Client: The site is a mostly helical surface where charged side chains of both signs lie beside small or nonpolar ones. How does a minibinder suit both kinds of chemistry?

The target is a tautomerase family protein from Gammaproteobacteria: MPLLTFDLIEGRTEQEIKTLLDAAHRAVLRAFEVPERDRYQIVHENKAHHMVIDDTGLGLTRSRDLVVVRVYTSPRSEAQKQRFFAILQGELAEHCGLSGDDLMVSIISNQKGDWSFGRGVAQYLTGDL

The starting binder has 63 residues: MVLSEEEKRELARSLGLTDMDFKDAMLFAAAQSRGKGDDSPEFFTANFLRYAFDLRDERRARQ

In silico complex, binder last:
Amino acid sequence: MPLLTFDLIEGRTEQEIKTLLDAAHRAVLRAFEVPERDRYQIVHENKAHHMVIDDTGLGLTRSRDLVVVRVYTSPRSEAQKQRFFAILQGELAEHCGLSGDDLMVSIISNQKGDWSFGRGVAQYLTGDL
Amino acid sequence: MVLSEEEKRELARSLGLTDMDFKDAMLFAAAQSRGKGDDSPEFFTANFLRYAFDLRDERRARQ
């Protein structure tokens, strides 16, 4: 089920965005082991001054390639989350050339009953999922 | 404890992990070393093992 939102500074091509989204989905599949068709991704391209993401005192060098990812999902174990963070960074580095200093991720946990995939139905509560 | 790369690969296979799982365990261990500032082979191996056994255990729990 995971829904991902990607906040980017504008400037990437459509192909670069597609490559980024494909890489992120591979990380979701490997870390959370969900069906391949559970792909829900929204990209927000922002002007640079609309994103203020500091280094959190970690000595990171953020650039205009900054990617902030929010992941809405049912509860995942700490091990699954740590796997996701590492796999996502690896995929984006390999396929998008993204520095680990430019990746920030937050996972927002809810319950399966908090989801409606369409038609005004909570499919996990009706048993359709 | 220190394992060579090939020993880590053999261990992952013995746990039922795929070659991609092995790659991801190596990525995880490398990320831990960078985050801690500890590049010792012992720290790397410990994090590789943690990833591999945790993944094996989670998959067994789902059978």
């Amino acid at each position: 089920m995971p829904l991902l939102t990607f906040d980017l500074i504008e400037g990437r091509t459509e192909q670069e965005i597609k490559t980024l989204l494909d890489a992120a989905h591979r990380a979701v599949l490997r870390a959370f082991e969900v069906p391949e068709r559970d792909r829900y991704q929204i990209v927000h391209e922002n002007k640079a001054h609309h994103m203020v993401i500091d280094d959190t005192g970690l000595g990171l060098t953020r650039s205009r390639d900054l990617v902030v990812v929010r992941v809405y999902t049912s509860p995942r174990s700490e091990a699954q989350k740590q796997r996701f963070f590492a796999i996502l960074q690896g995929e984006l580095a390999e396929h998008c050339g993204l520095s680990g200093d430019d990746l920030m991720v937050s996972i927002i946990s809810n319950q399966k009953g908090d989801w409606s995939f369409g038609r005004g139905v909570a499919q996990y509560l009706t048993g359709d999922l | 404890m220190v394992l060579s790369e090939e020993e880590k690969r053999e261990l992952a296979r013995s746990l039922g992990l795929t070659d991609m799982d092995f790659k991801d365990a190596m990525l995880f261990a490398a990320a831990q070393s960078r985050g801690k500032g500890d590049d010792s082979p012992e720290f790397f191996t410990a994090n590789f093992l943690r990833y591999a056994f945790d993944l094996r255990d989670e998959r067994r729990a789902r059978q």

Consultant: It faces the site with its second and third helices, mixing salt bridges with nonpolar packing. All structures and binding verdicts here come from computation, not experiment. The starting binder is our working design until a candidate improves on it.

Client: Take R50S+E58N, in the binder's third helix. R50 only grazes target Q82, while E58 lies against Q80 and forms a salt bridge with R83.

Consultant: That candidate is predicted to bind more weakly. S50 has no lasting contact and N58 scarcely reaches R83. Binder D54 pairs with R83 instead and D24 settles against target R30, but F28 loses target A86. The replacement bridge apparently does not cover the losses.

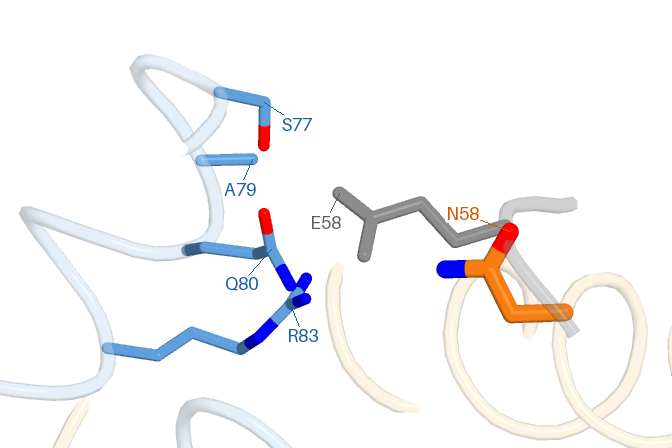
E58N near target S77, A79, Q80 and R83, with the old side chain gray, the new one orange and target residues blue. Each close-up shows one of several predicted models, with close polar atoms joined by dashes; a bond that most other predictions lack is treated as absent in the text.

Client: And M20E+D24I, in the second helix? M20 rests on target R30, while D24 bridges to R30 and touches I87.

Consultant: The pair is predicted to be severely damaging. No reliable binding arrangement emerges, so blaming the removal of D24's charge is only an inference.

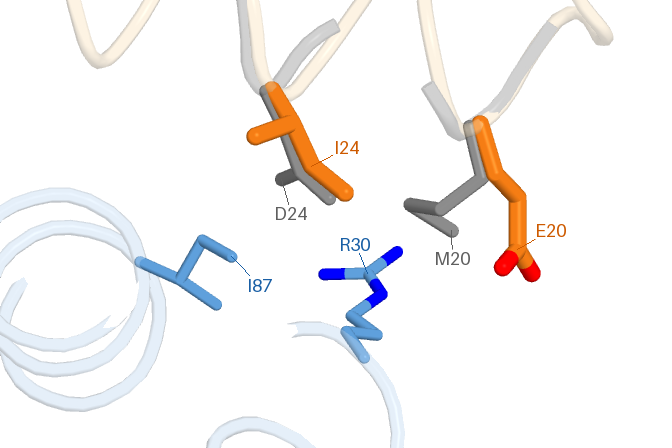
M20E+D24I beside target R30 and I87.

Client: What about M20R+R62E? Besides the methionine on target R30, it replaces a third-helix arginine paired with target E33.

Consultant: The modelled interaction gets weaker. R20 still leans on R30, but puts positive beside positive, while E62 puts negative beside E33. Either repulsion could contribute.

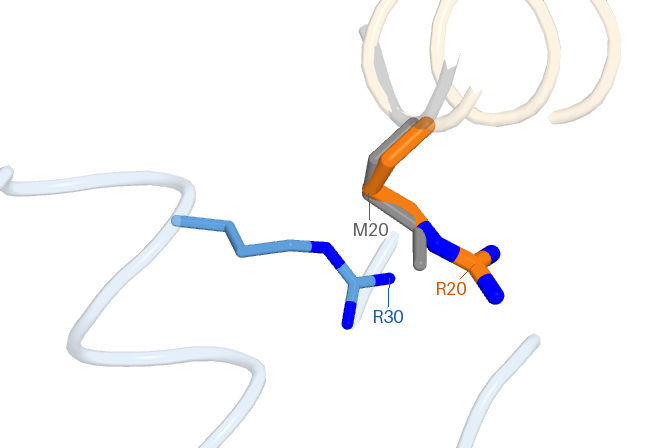
M20R beside target R30.

Client: R34Q+D54K? Binder R34, in the second helix, hydrogen-bonds to target Q89, and D54, in the third, brushes A79 and R83.

Consultant: This is predicted to be very harmful, and the binder's placement becomes uncertain. Lysine might repel R83, or the shorter glutamine might miss Q89.

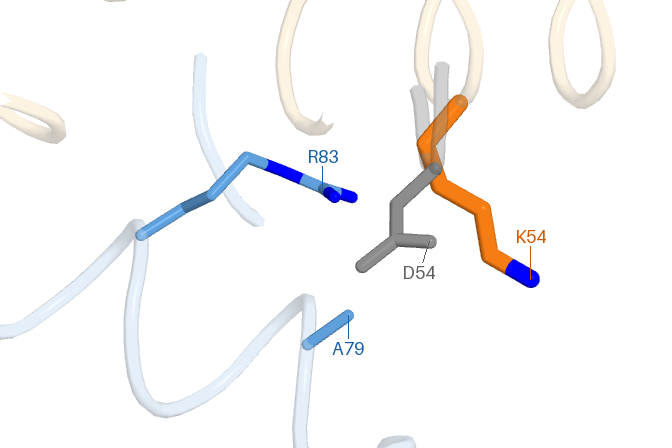
D54K near target A79 and R83.

Client: D24Y+R50H changes the aspartate touching target R30 and I87, and the arginine skimming Q82. What happens?

Consultant: Predicted binding is much weaker, with no dependable structure to inspect. Tyrosine, like isoleucine, cannot supply a negative charge to R30, though neither mutation at 24 appears alone.

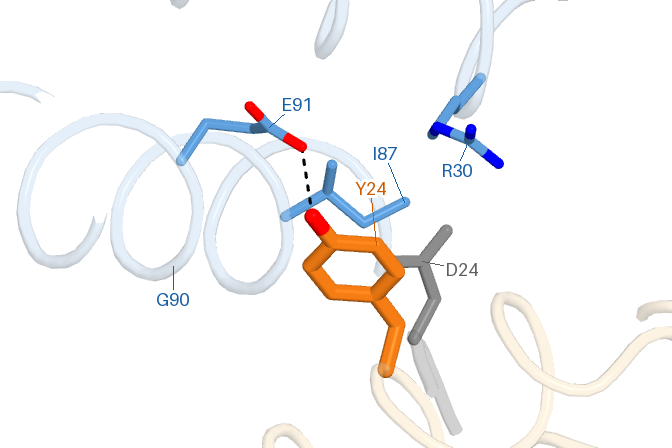
D24Y among target R30, I87, G90 and E91.

Client: How about M20E+F28L? M20 meets target R30, and F28, also in the second helix, lies over Q82 and A86.

Consultant: The modelled interaction gets far weaker, and the new contacts cannot be trusted. Leucine may cover that patch less well than a flat ring, but M20E could also be responsible.

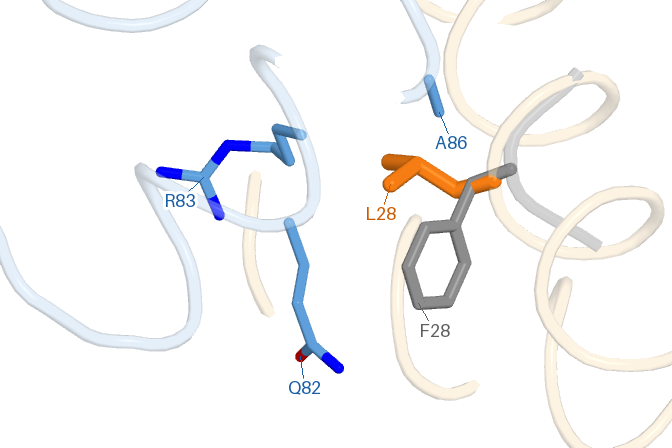
F28L near target Q82, R83 and A86.

Client: L27H+L55E? Second-helix L27 covers target G90, and third-helix L55 rests against R83.

Consultant: That is predicted to be highly damaging, leaving no well-defined complex. Glycine exposes the backbone and arginine has a hydrocarbon stem, so both plausibly suit nonpolar neighbours better than these polar ones.

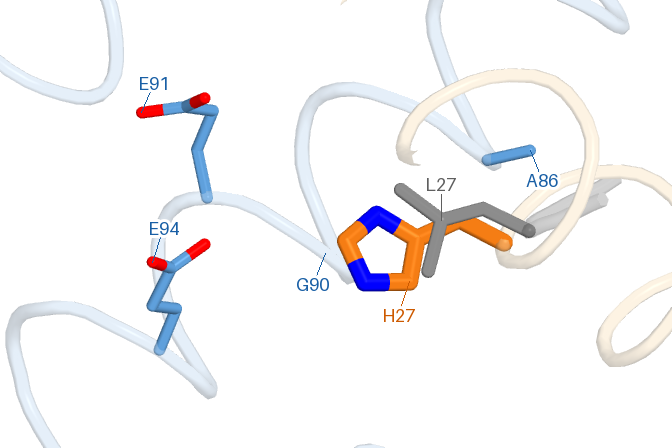
L27H near target A86, G90, E91 and E94.

Client: Consider K23Y+F28I. K23, in the second helix, pairs with target E94, and F28 is the ring over Q82 and A86.

Consultant: It is predicted to bind far more weakly, without a credible placement. Tyrosine removes the charge facing E94, and branched isoleucine may fit poorly where the ring sits. Their effects cannot be separated.

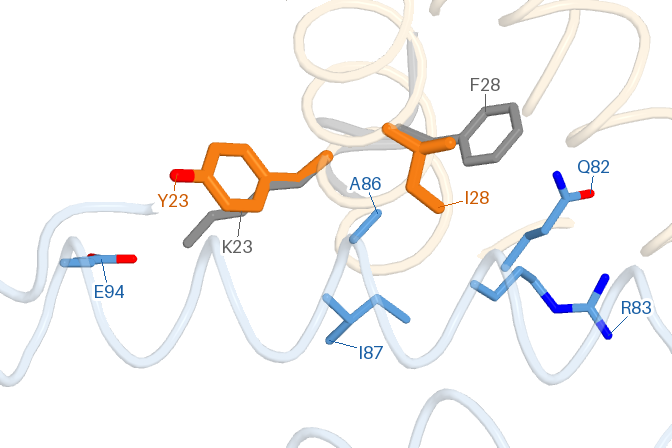
K23Y+F28I, overlaid on the working design's pose, with target Q82, R83, A86, I87 and E94.

Client: R59H+R62N? Both arginines, near the end of the third helix, form salt bridges with target E33.

Consultant: The combination is predicted to be harmful. H59 hardly reaches E33 and N62 makes no stable contact, probably because shorter, largely neutral side chains lack arginine's reach and attraction.

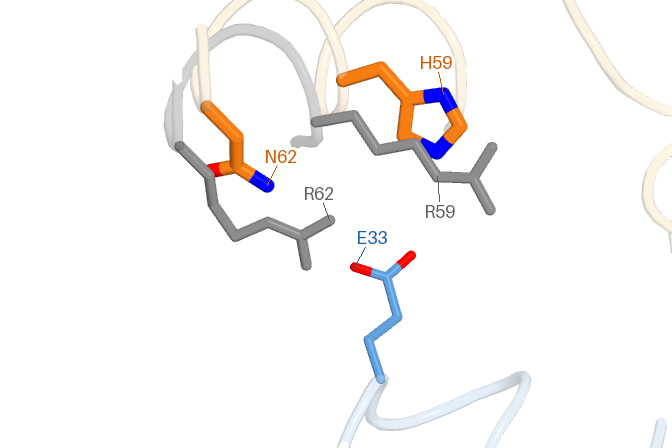
R59H+R62N beside target E33.

Client: What does M20E do alone, replacing the methionine against target R30?

Consultant: The modelled interaction weakens. Glutamate looks like a natural partner for arginine, but the complex is too uncertain for contacts to explain the result. The drop is smaller than with D24I or F28L added, suggesting that those carry costs too.

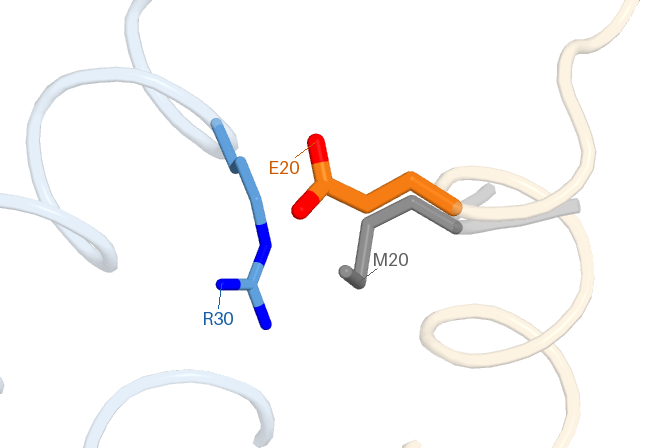
M20E beside target R30.

Client: And F28Y+R62N, changing the ring on target Q82 and A86 and an arginine paired with E33?

Consultant: This is predicted to be tolerated, about level with the working design, which stays. Y28 keeps Q82 but not A86, N62 lets go of E33, and binder D24 adds packing against target R30. Gains and losses may cancel, or both may be small.

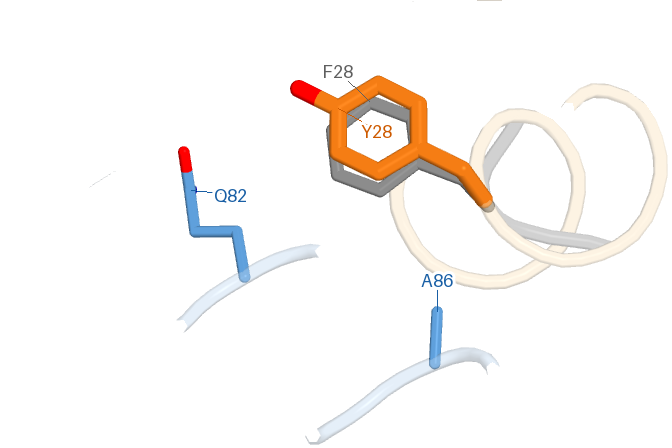
F28Y beside target Q82 and A86.

Client: M1S+Y51F? M1 sits in a loop with no regular target contact, and third-helix Y51 lies against target R83.

Consultant: The pair is predicted to be advantageous and becomes the working design. S1 stays off the target, while F51 keeps the R83 packing. Dropping the hydroxyl may make the ring easier to bury, but the contacts do not show why it helps, and neither mutation is isolated.

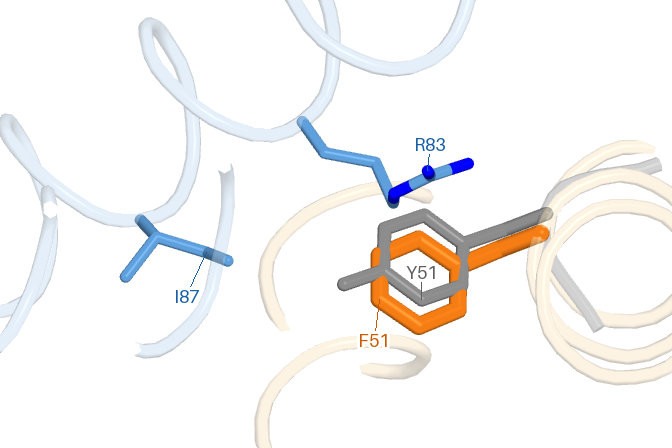
Y51F near target R83 and I87.

Client: From there, what about L27W, at the leucine covering target G90?

Consultant: It is predicted to bind more tightly and is carried forward. W27 still covers G90 and also spreads onto target E91 and E94. Glycine's lack of a side chain probably leaves room for the broad indole, which offers more nonpolar surface than leucine or histidine.

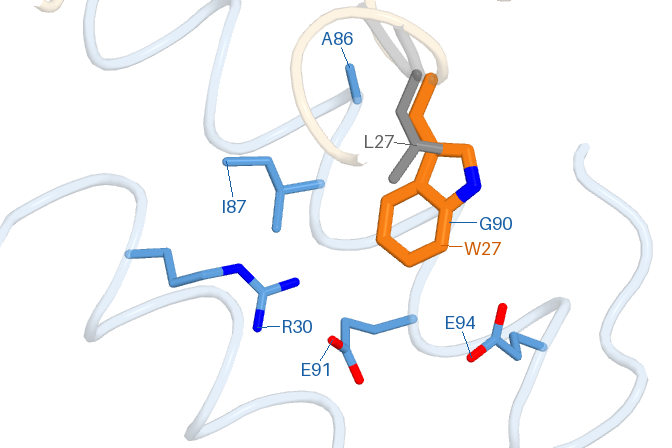
L27W among target R30, A86, I87, G90, E91 and E94.

Client: M20Q+D39S? M20 still leans on target R30, and loop residue D39 has no consistent target partner.

Consultant: The modelled interaction gets stronger, so both join the working design. Q20 lies against R30 and S39 remains uninvolved, so the contacts leave the gain unexplained. A neutral polar side chain may suit position 20, but removing the loop's charge could matter too.

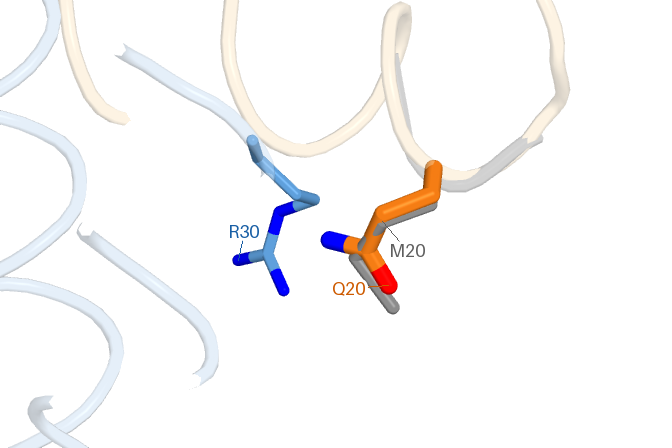
M20Q beside target R30.

Client: Then Q20E+R62N, replacing that glutamine on target R30 and the arginine bridging to E33?

Consultant: This is predicted to be damaging. E20 keeps the packing and gains a salt bridge with R30, while N62 only brushes E33. Either mutation may be costly, and a new charge pair evidently guarantees no net gain.

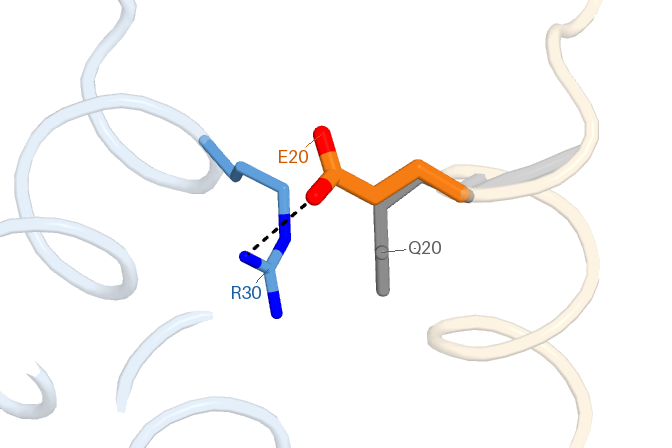
Q20E beside target R30.

Client: What about R62Y alone, at that same partner of target E33?

Consultant: The candidate is predicted to bind more weakly. Y62 finds no lasting contact, which suggests the salt bridge is useful in this working design.

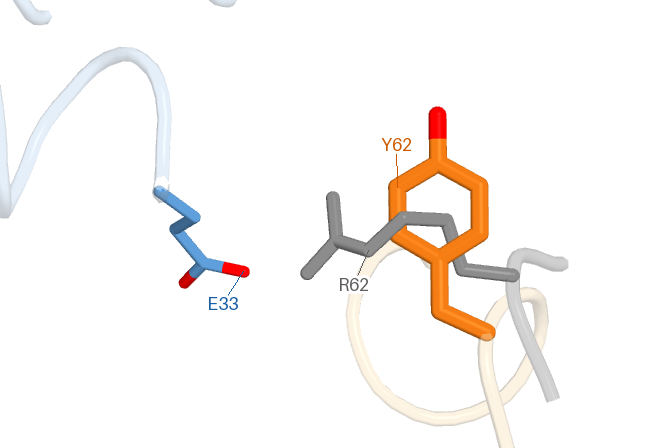
R62Y near target E33.

Client: R60A? That third-helix arginine has no sustained contact with the target.

Consultant: It is predicted to be harmless but brings no gain, so R60 stays. Alanine makes no contact either, as expected for a position outside the interface.

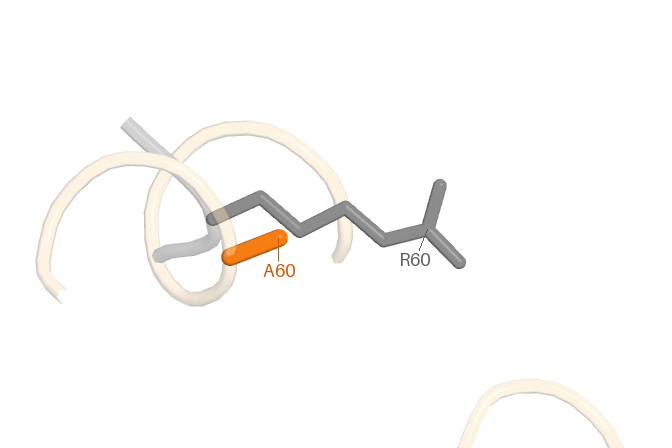
R60A, with no target residue near enough to draw.

Client: And A31R+R59W? Second-helix A31 does not steadily touch the target, while R59 pairs with target E33.

Consultant: The modelled interaction gets much weaker, and no convincing arrangement remains. Tryptophan cannot keep the salt bridge, and arginine at 31 might crowd the facing helix, but both explanations are tentative.

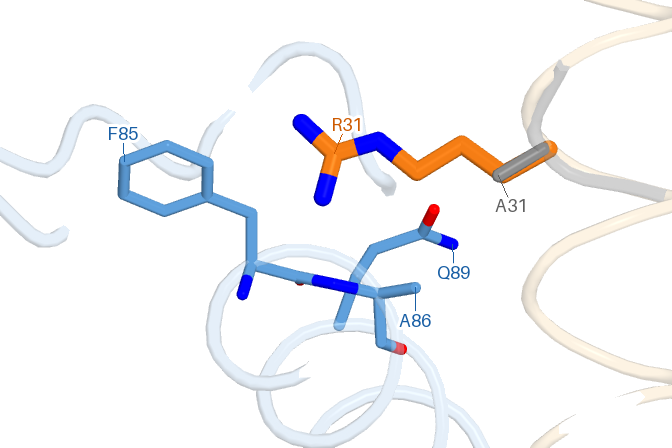
A31R, overlaid on the working design's pose, near target F85, A86 and Q89.

Client: Which design comes out best overall?

Consultant: The one carrying M1S+M20Q+L27W+D39S+Y51F. It is predicted to bind far more tightly than the start, with a confidently modelled interface.

Its sequence is: SVLSEEEKRELARSLGLTDQDFKDAMWFAAAQSRGKGDSSPEFFTANFLRFAFDLRDERRARQ

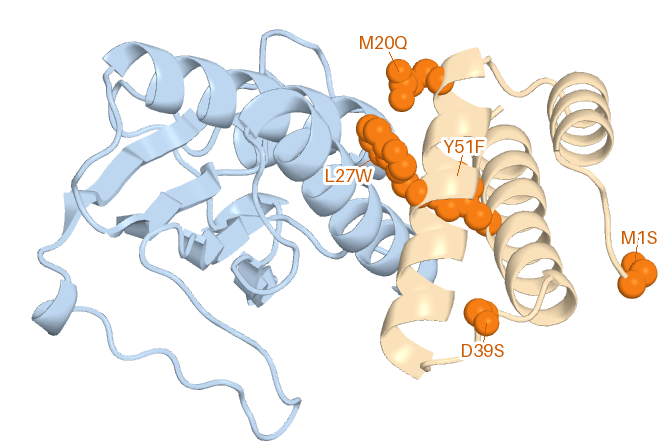
The final complex, with the target pale blue, the binder pale orange and side chains that differ from the start as orange spheres.

Client: So what does this target want from a binder?

Consultant: The predictions favor nonpolar packing flanked by matched charges. Binder W27, the only individually isolated gain, covers target G90, E91 and E94. An aromatic ring at 28 lies by target Q82, with phenylalanine also reaching A86, while binder F51 and L55 press against target R83 and D54 rests on A79.

Around that core, they favor positive binder residues at 23 for target E94 and at 59 and 62 for target E33. Acidic residues at 24 and 58 suit target R30 and R83 respectively, with E58 also hydrogen-bonding to target Q80, despite sitting near the like charge of E33. Position 20 fares best uncharged, as glutamine or methionine against R30.

The predictions argue against either charge at 20, aliphatic replacements at 28, histidine at 27, glutamate at 55, like charges facing target R30 or E33 from 20 or 62, and giving up established salt bridges. Most of those warnings rest on paired mutations, and losing R62 is tolerated alongside F28Y, so they are less certain than the case for tryptophan over the target's glycine.